Side-chain replacements in a minibinder against a Stage II sporulation protein

The target was a Stage II sporulation protein from Desulfovibrionaceae, or possibly one domain of it: MKKIDEIPDTDPDNLSIADSLSFDFTEEEIEGYKVLCPRGSVNNATVKFMKNRLYDLSCENGCKLIMSMKEVDSIDSVGLGTLISAHKKCNDCGGKIVFSDLNPMILRNMKMLCMDRYLNMTQDIQSAQELFD

The starting design was a minibinder of 63 residues: SEAERRRRDFLFFVAVMESYIRNFDGDEEVAERKLREFREIVRRLRGNPEALEETMRRWAEGR

Predicted complex (target, then binder):
Amino acid sequence: MKKIDEIPDTDPDNLSIADSLSFDFTEEEIEGYKVLCPRGSVNNATVKFMKNRLYDLSCENGCKLIMSMKEVDSIDSVGLGTLISAHKKCNDCGGKIVFSDLNPMILRNMKMLCMDRYLNMTQDIQSAQELFD
Amino acid sequence: SEAERRRRDFLFFVAVMESYIRNFDGDEEVAERKLREFREIVRRLRGNPEALEETMRRWAEGR
């Protein structure tokens, strides 16, 4: 039986579903820090699967979040706006989120927007932990 | 060209800020009001890259 359970790949809704299936988002607790690891592309089709968990954690009093961008291939304007929102939510709740391991293309885009002066960014997770001290 | 690069950077910044404004407040009426205000600022600043850079900085720092 393959009628209503099959979705054609050429349908615009199918493209959104395929992006969703290729995206992954994991969490790990390390010594009082929460390390968040999105995997894939962070864009209009995928951010909704990360946003809810990200904002829940960002609104915890005194949150200590590290988002490792090591597995992130690309980010668009919707994705970047989501990260900016998480940063501001963390600050409003007396916490902090640090973004680490950005690839050169993403880092260049952030510097172009002057976001490297606003967001907390580091080379790696070890350096990110030092920003909480 | 540098002019084309500045235009692409400007449009990307606008898209990022609209996404932030739309997603941050959660209240659709507040978000729509802020979007209208932001778009008015963008109209006034187009073609002035130094003013655009300063606006990006103030917006990010001011909330």

The site was largely helical. Target residues L80, I84, M112 and L113 formed a nonpolar patch, bordered by S77, S85, Y118 and the lysines K51, K88 and K89. Binder helix 1 lay across it, presenting D9, F12, F13, V16, S19, Y20, N23 and F24, while R57 and A60 of helix 3 sat near target R117 and Y118. Nothing was measured in the laboratory; every structure and effect was computed by a predictive model. Each mutant was made from the best design so far and compared with it.

1. The F13I+Y20K+E61I change seemed to hurt predicted binding. Binder F13 had rested on target L113 and binder Y20 on I84 and S85, while E61 had only grazed target Y118. The mutant could not be placed reliably, so its contacts were unknown. A charged lysine beside nonpolar I84 was one plausible cost among several, and the starting design was retained.

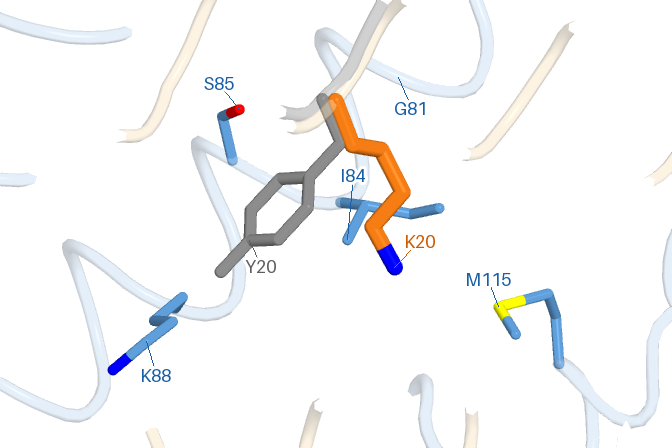
Y20K laid onto the earlier design's pose near target I84, S85 and K88, with the old side chain gray, the new one orange and target residues blue. Here and below, any dashes link polar atoms that lie close in one sampled model; the text counts only contacts that most of the models share.

2. Consider F13G+A60I, which improved predicted binding greatly. Glycine at binder position 13 gave up nearly all contact with target L113. In helix 3, isoleucine lost the alanine's backbone hydrogen bond to target Y118, but still lay against that ring and also reached I84. The larger side chain may have filled a nonpolar gap, although removal of the phenylalanine could also have contributed. Both replacements were carried forward.

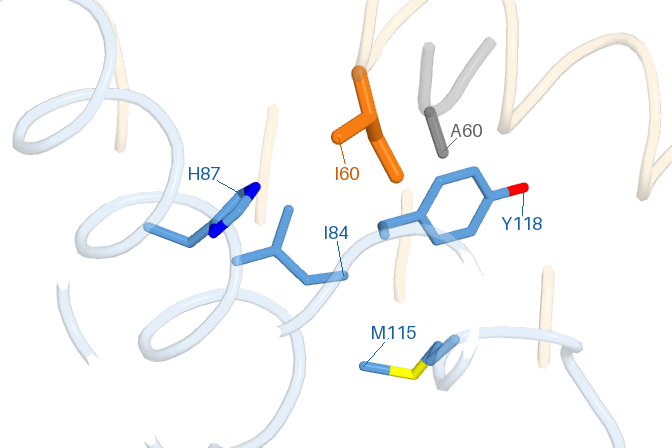
A60I beside target I84, H87, M115 and Y118.

3. V16A+F24Y+R57H was tried; binding to the target dropped, per the model. Binder A16 kept target S77 and L80 but fell short of L113, and Y24 exchanged packing on target S85 for a hydrogen bond to D92. H57 removed a like-charge approach to target R117 but lost a backbone hydrogen bond to Y118. Binder F12 gained contact with target D76. Thinner packing at position 16 was a possible cause, and none of the replacements was kept.

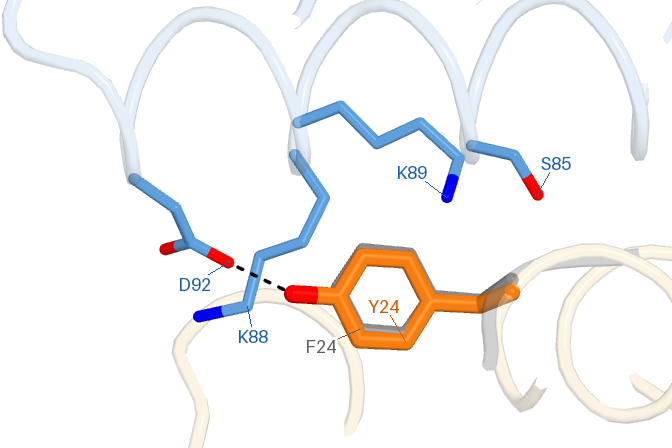
F24Y among target S85, K88, K89 and D92.

4. The F24Y change alone seemed to do little to predicted binding. The binder's ring stayed against target K88 and K89, and the tyrosine added a hydrogen bond to D92, which perhaps only repaid the cost of displacing water. This result pointed to V16A, R57H or their combination as the source of the preceding loss. The best design so far kept F24.

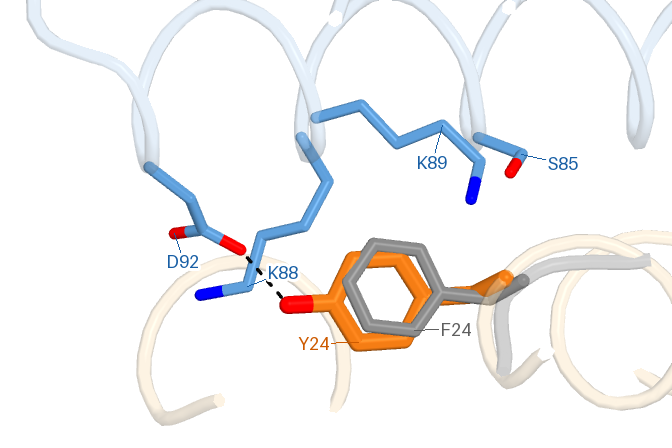
F24Y as a single replacement, with target S85, K88, K89 and D92.

5. Consider D9E, which tended to leave predicted binding alone. Both aspartate and glutamate at this helix 1 position leaned on target M112. The extra methylene group preserved the charge and found no new partner, consistent with a tolerant position at the edge of the interface. D9 was retained.

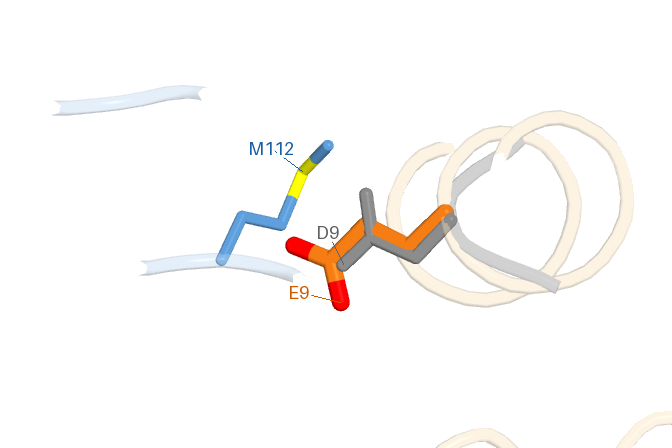
D9E next to target M112.

6. V16L was tried; modelled binding to the target dropped sharply. The binder's valine had fitted against target S77, L80 and L113, whereas leucine met L80 and I84. One turn along the helix, binder Y20 lost its contact with target G81 and its backbone hydrogen bond to S85. Since both side chains were nonpolar, size or shape was the likelier problem, with leucine disturbing the seating of helix 1. The mutant was set aside.

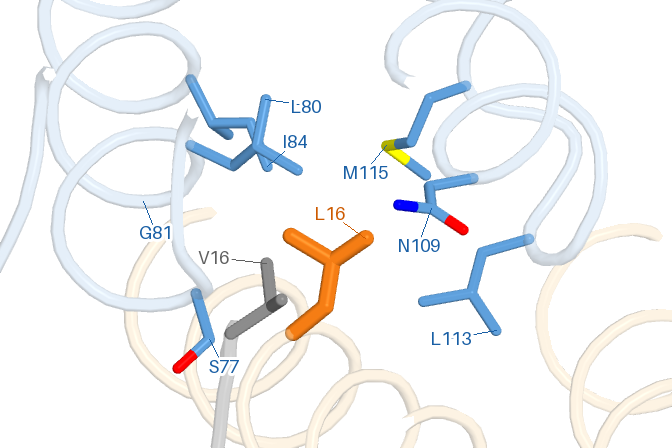
V16L surrounded by target S77, L80, G81, I84 and L113.

7. The V16M+Y20F+E61Q change seemed to hurt predicted binding severely. It altered binder contacts with target S77, L80 and L113 at position 16, with G81, I84 and S85 at position 20, and with Y118 at position 61. No dependable arrangement of the complex emerged. Crowding by methionine would agree with the leucine result, but the replacements were not separated, and none was kept.

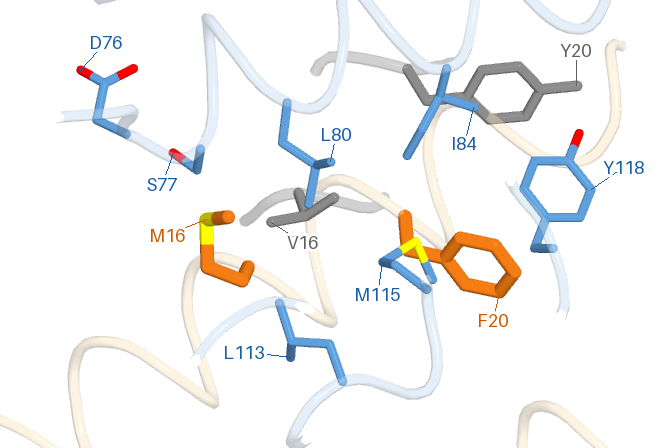
V16M and Y20F with target S77, L80, I84, L113 and Y118.

8. Consider F12V, which worsened predicted binding greatly. The binder's phenylalanine had spanned target S77, L80, M112 and L113, and valine reached only L113. Binder V16 also lost its own contact with that leucine. A short, branched side chain apparently could not cover the surface beneath the aromatic ring, so F12 stayed.

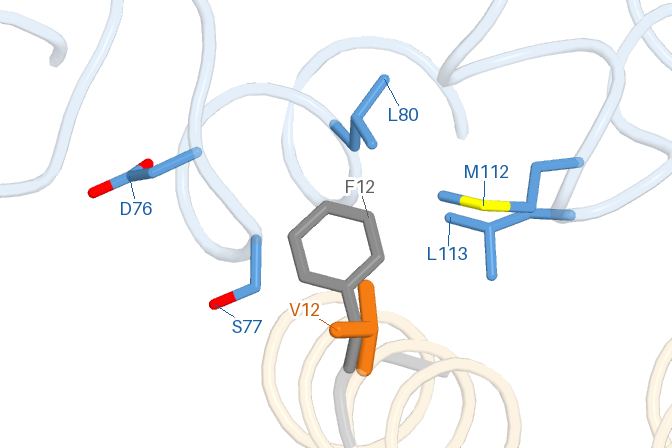
F12V facing target D76, S77, L80, M112 and L113.

9. F12T+S19W+F24D was tried; binding fell steeply, according to the model, and the binder's placement was too uncertain to assign contacts. The mutant removed the ring over target L80 and L113, put a bulky indole where serine had bonded to the backbone of target V78, and replaced the ring against target K88 and K89 with a short acid. Loss of F12 may have been sufficient, given the valine result. The best design so far was unchanged.

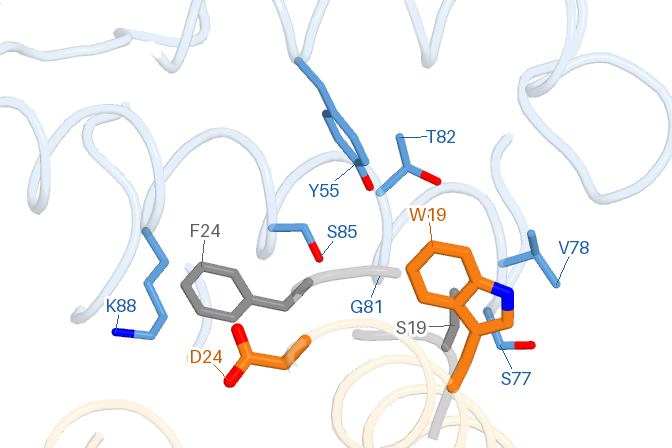
S19W and F24D near target Y55, V78, T82, S85 and K88.

10. The E53R change seemed to help predicted binding. Glutamate in binder helix 3 had touched target C114, formed a salt bridge with R117 and made a backbone hydrogen bond to Y118. Arginine gave up both polar interactions and lay along target L113 and C114. Packing here may have been worth more than the ion pair, since salt bridges near solvent often contribute little. R53 was carried forward.

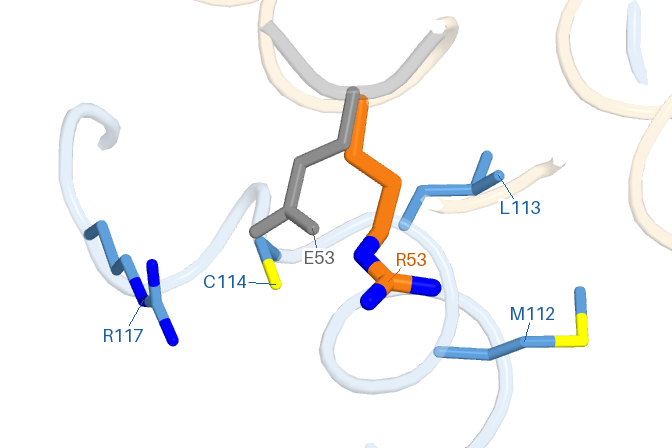
E53R alongside target M112, L113, C114 and R117.

11. Consider F12I+N23E+E61R, which made predicted binding much worse. Binder E23 formed a salt bridge with target K51 and a hydrogen bond to Y55, and R61 bonded to the backbone of target R117. However, I12 retained only target L113, and binder S19 lost its hold on target V78. The resemblance to F12V suggested that new polar contacts could not make up for the missing ring. The mutant was discarded.

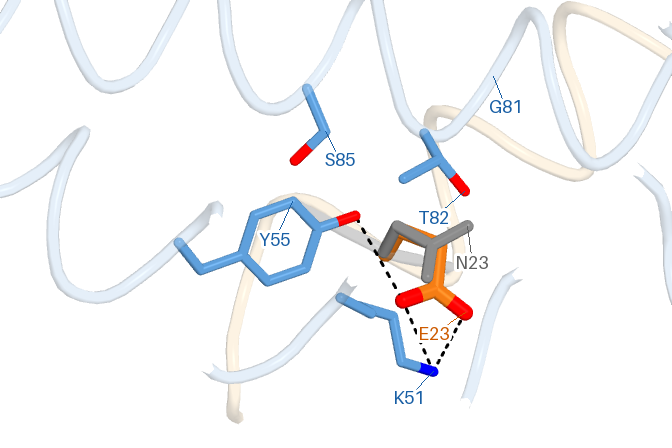
N23E with target K51, Y55, T82 and S85.

12. V16Y was tried; computed binding to the target fell a long way. The model gave no trustworthy complex, so new contacts could not explain the result. Valine had sat against target S77, L80 and L113, and a phenol ring probably could not fit where even leucine had fared badly. V16 was retained.

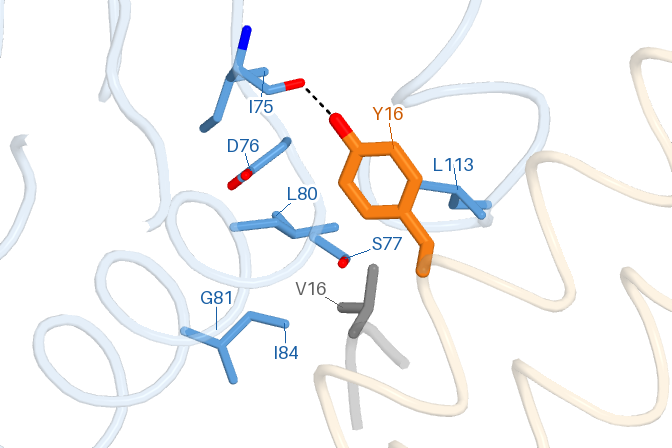
V16Y amid target S77, L80, G81, I84 and L113.

13. The Y20W+E61H change seemed to hurt predicted binding badly. Binder W20 kept target I84 and S85, added K88 and a hydrogen bond to S85, and lost G81. H61 remained against target Y118, while binder N23 lost contact with target Y55. These modest shifts did not account for so large a decline, although the indole may have been too bulky for close contact between the helices. Neither replacement was kept.

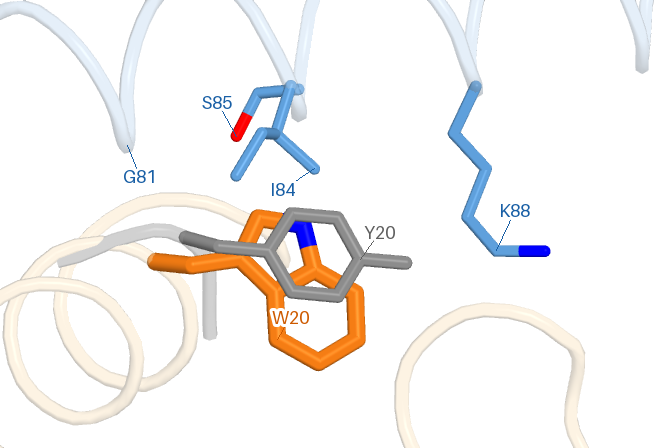
Y20W against target G81, I84, S85 and K88.

14. Consider S19N+R53Q, which left predicted binding about where it was. Binder N19 touched target S77 and V78 but lacked the serine's hydrogen bond to the V78 backbone. Q53 preserved the packing on target L113 and C114 and bonded to the backbone of M112. Unless opposing effects cancelled, position 53 did not need a positive charge. The best design so far kept S19 and R53.

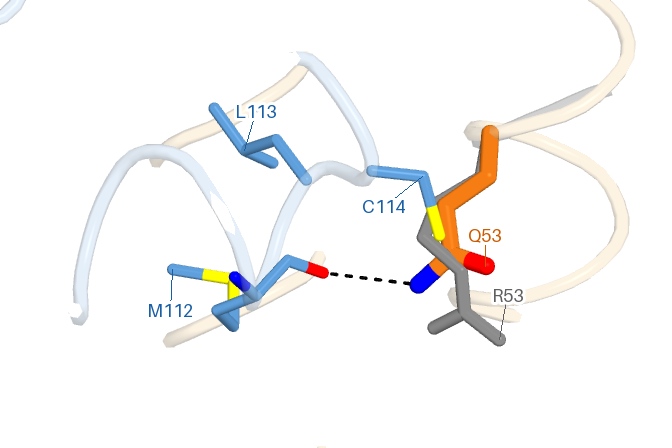
R53Q beside target M112, L113 and C114.

15. Y20F+F24Y+P49L was tried; binding to the target rose, per the model. Binder F20 held target I84 and S85 and exchanged G81 for K88, while Y24 added packing and a hydrogen bond with target D92. In helix 3, L49 reached target M112, where proline had made no consistent contact. Binder I60 gained a backbone hydrogen bond to target K88, although F12 lost target M112 and V16 lost target L113. F24Y alone had been neutral in an earlier background, which suggested a role for the other replacements or for the combination. All three were carried forward.

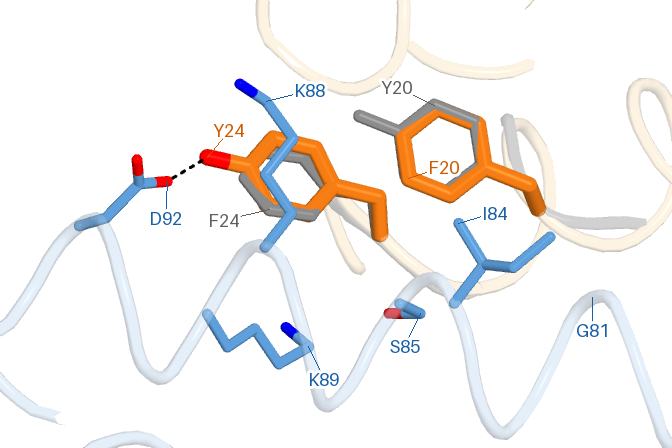
F24Y and Y20F along target I84, S85, K88, K89 and D92.

16. The M56W change seemed to hurt predicted binding greatly. Both side chains at this helix 3 position lay on target L113 and M115, and binder V16 even regained L113, so the contacts did not explain the loss. A rigid indole may have fitted poorly in a space to which flexible methionine could adapt. M56 stayed.

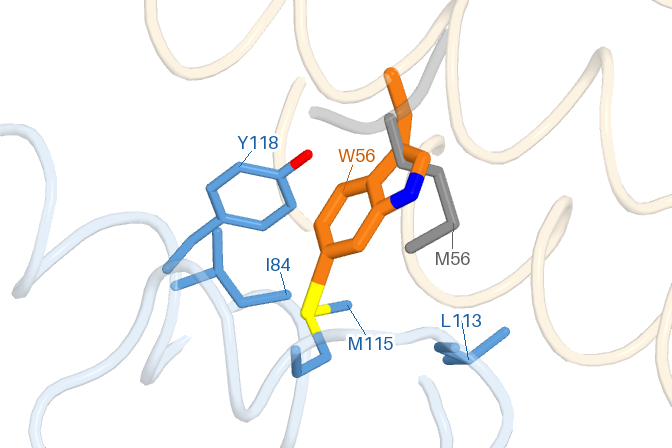
M56W among target I84, L113, M115 and Y118.

17. Consider D9A+R53Q, which tended to leave modelled binding unchanged. Binder A9 still touched target M112, and Q53 reproduced the arginine's packing on target L113 and C114 and its hydrogen bond to the M112 backbone. Binder F12 lost target N109 and L49 lost target M112, without evident net cost. Neither charge appeared essential, but the mutant was not adopted.

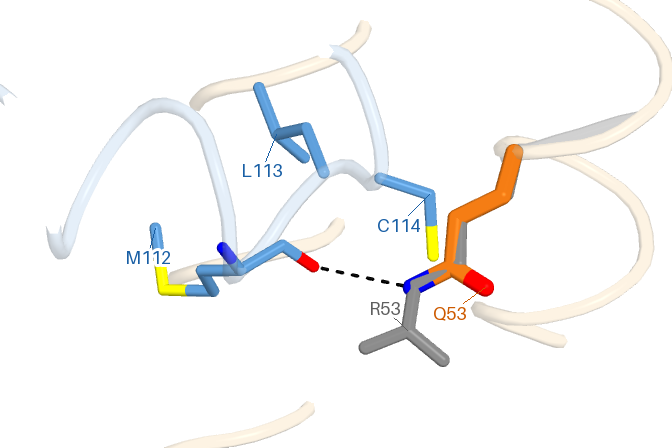
R53Q with target M112, L113 and C114.

18. D9E+N23L was tried; binding to the target held steady, per the model. Binder E9 remained on target M112. L23 exchanged the asparagine's hydrogen bonds to target K51 and S85, and its contact with Y55, for packing on K51 and T82, while binder S19 parted from target V78. Nonpolar contact may have offset the lost polar interactions. Neither replacement was kept.

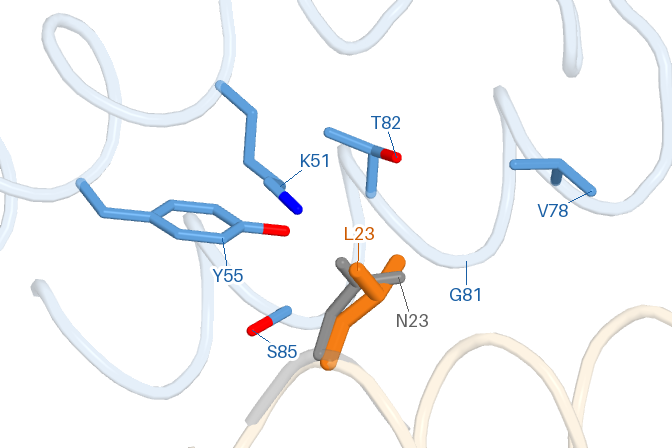
N23L near target K51, Y55, V78, T82 and S85.

The best design overall was mutant 15, which differed from the start by F13G+Y20F+F24Y+P49L+E53R+A60I. Its interface was modelled with confidence, and its predicted binding was far better than that of the starting design. Its sequence was: SEAERRRRDFLFGVAVMESFIRNYDGDEEVAERKLREFREIVRRLRGNLEALRETMRRWIEGR

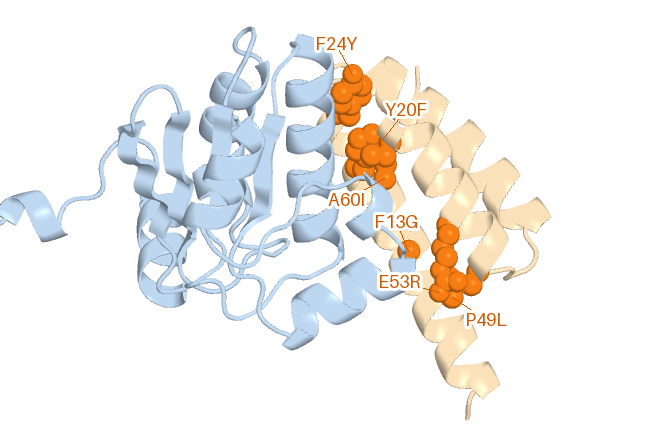
The whole final complex, with the target pale blue, the binder pale orange and the side chains that differ from the start as orange spheres.

Taken together, the predictions favored a binder whose helix 1 fitted closely over target L80, I84 and L113. Binder position 12 called for phenylalanine, since every mutant with a smaller, branched residue there fared much worse. Position 16 called for valine: leucine and tyrosine were each very costly, and methionine and alanine appeared only in poorer mutants. Phenylalanine or tyrosine suited position 20, over target I84 and S85, and position 24, against target K88 and K89.

On helix 3, the predictions favored methionine at position 56 and a long side chain at 53, arginine or apparently glutamine, lying along target L113 and C114. Isoleucine at 60, leucine at 49 and glycine at 13 in helix 1 accompanied gains, although none was tested alone. Binder positions 9, 19 and 23 tolerated some variation. The changes to avoid were loss of the ring at 12, added bulk at 16, and tryptophan at 56 and probably at 20. Salt bridges at the rim were a poor guide to predicted binding, which appeared to depend more on the fit of the nonpolar side chains.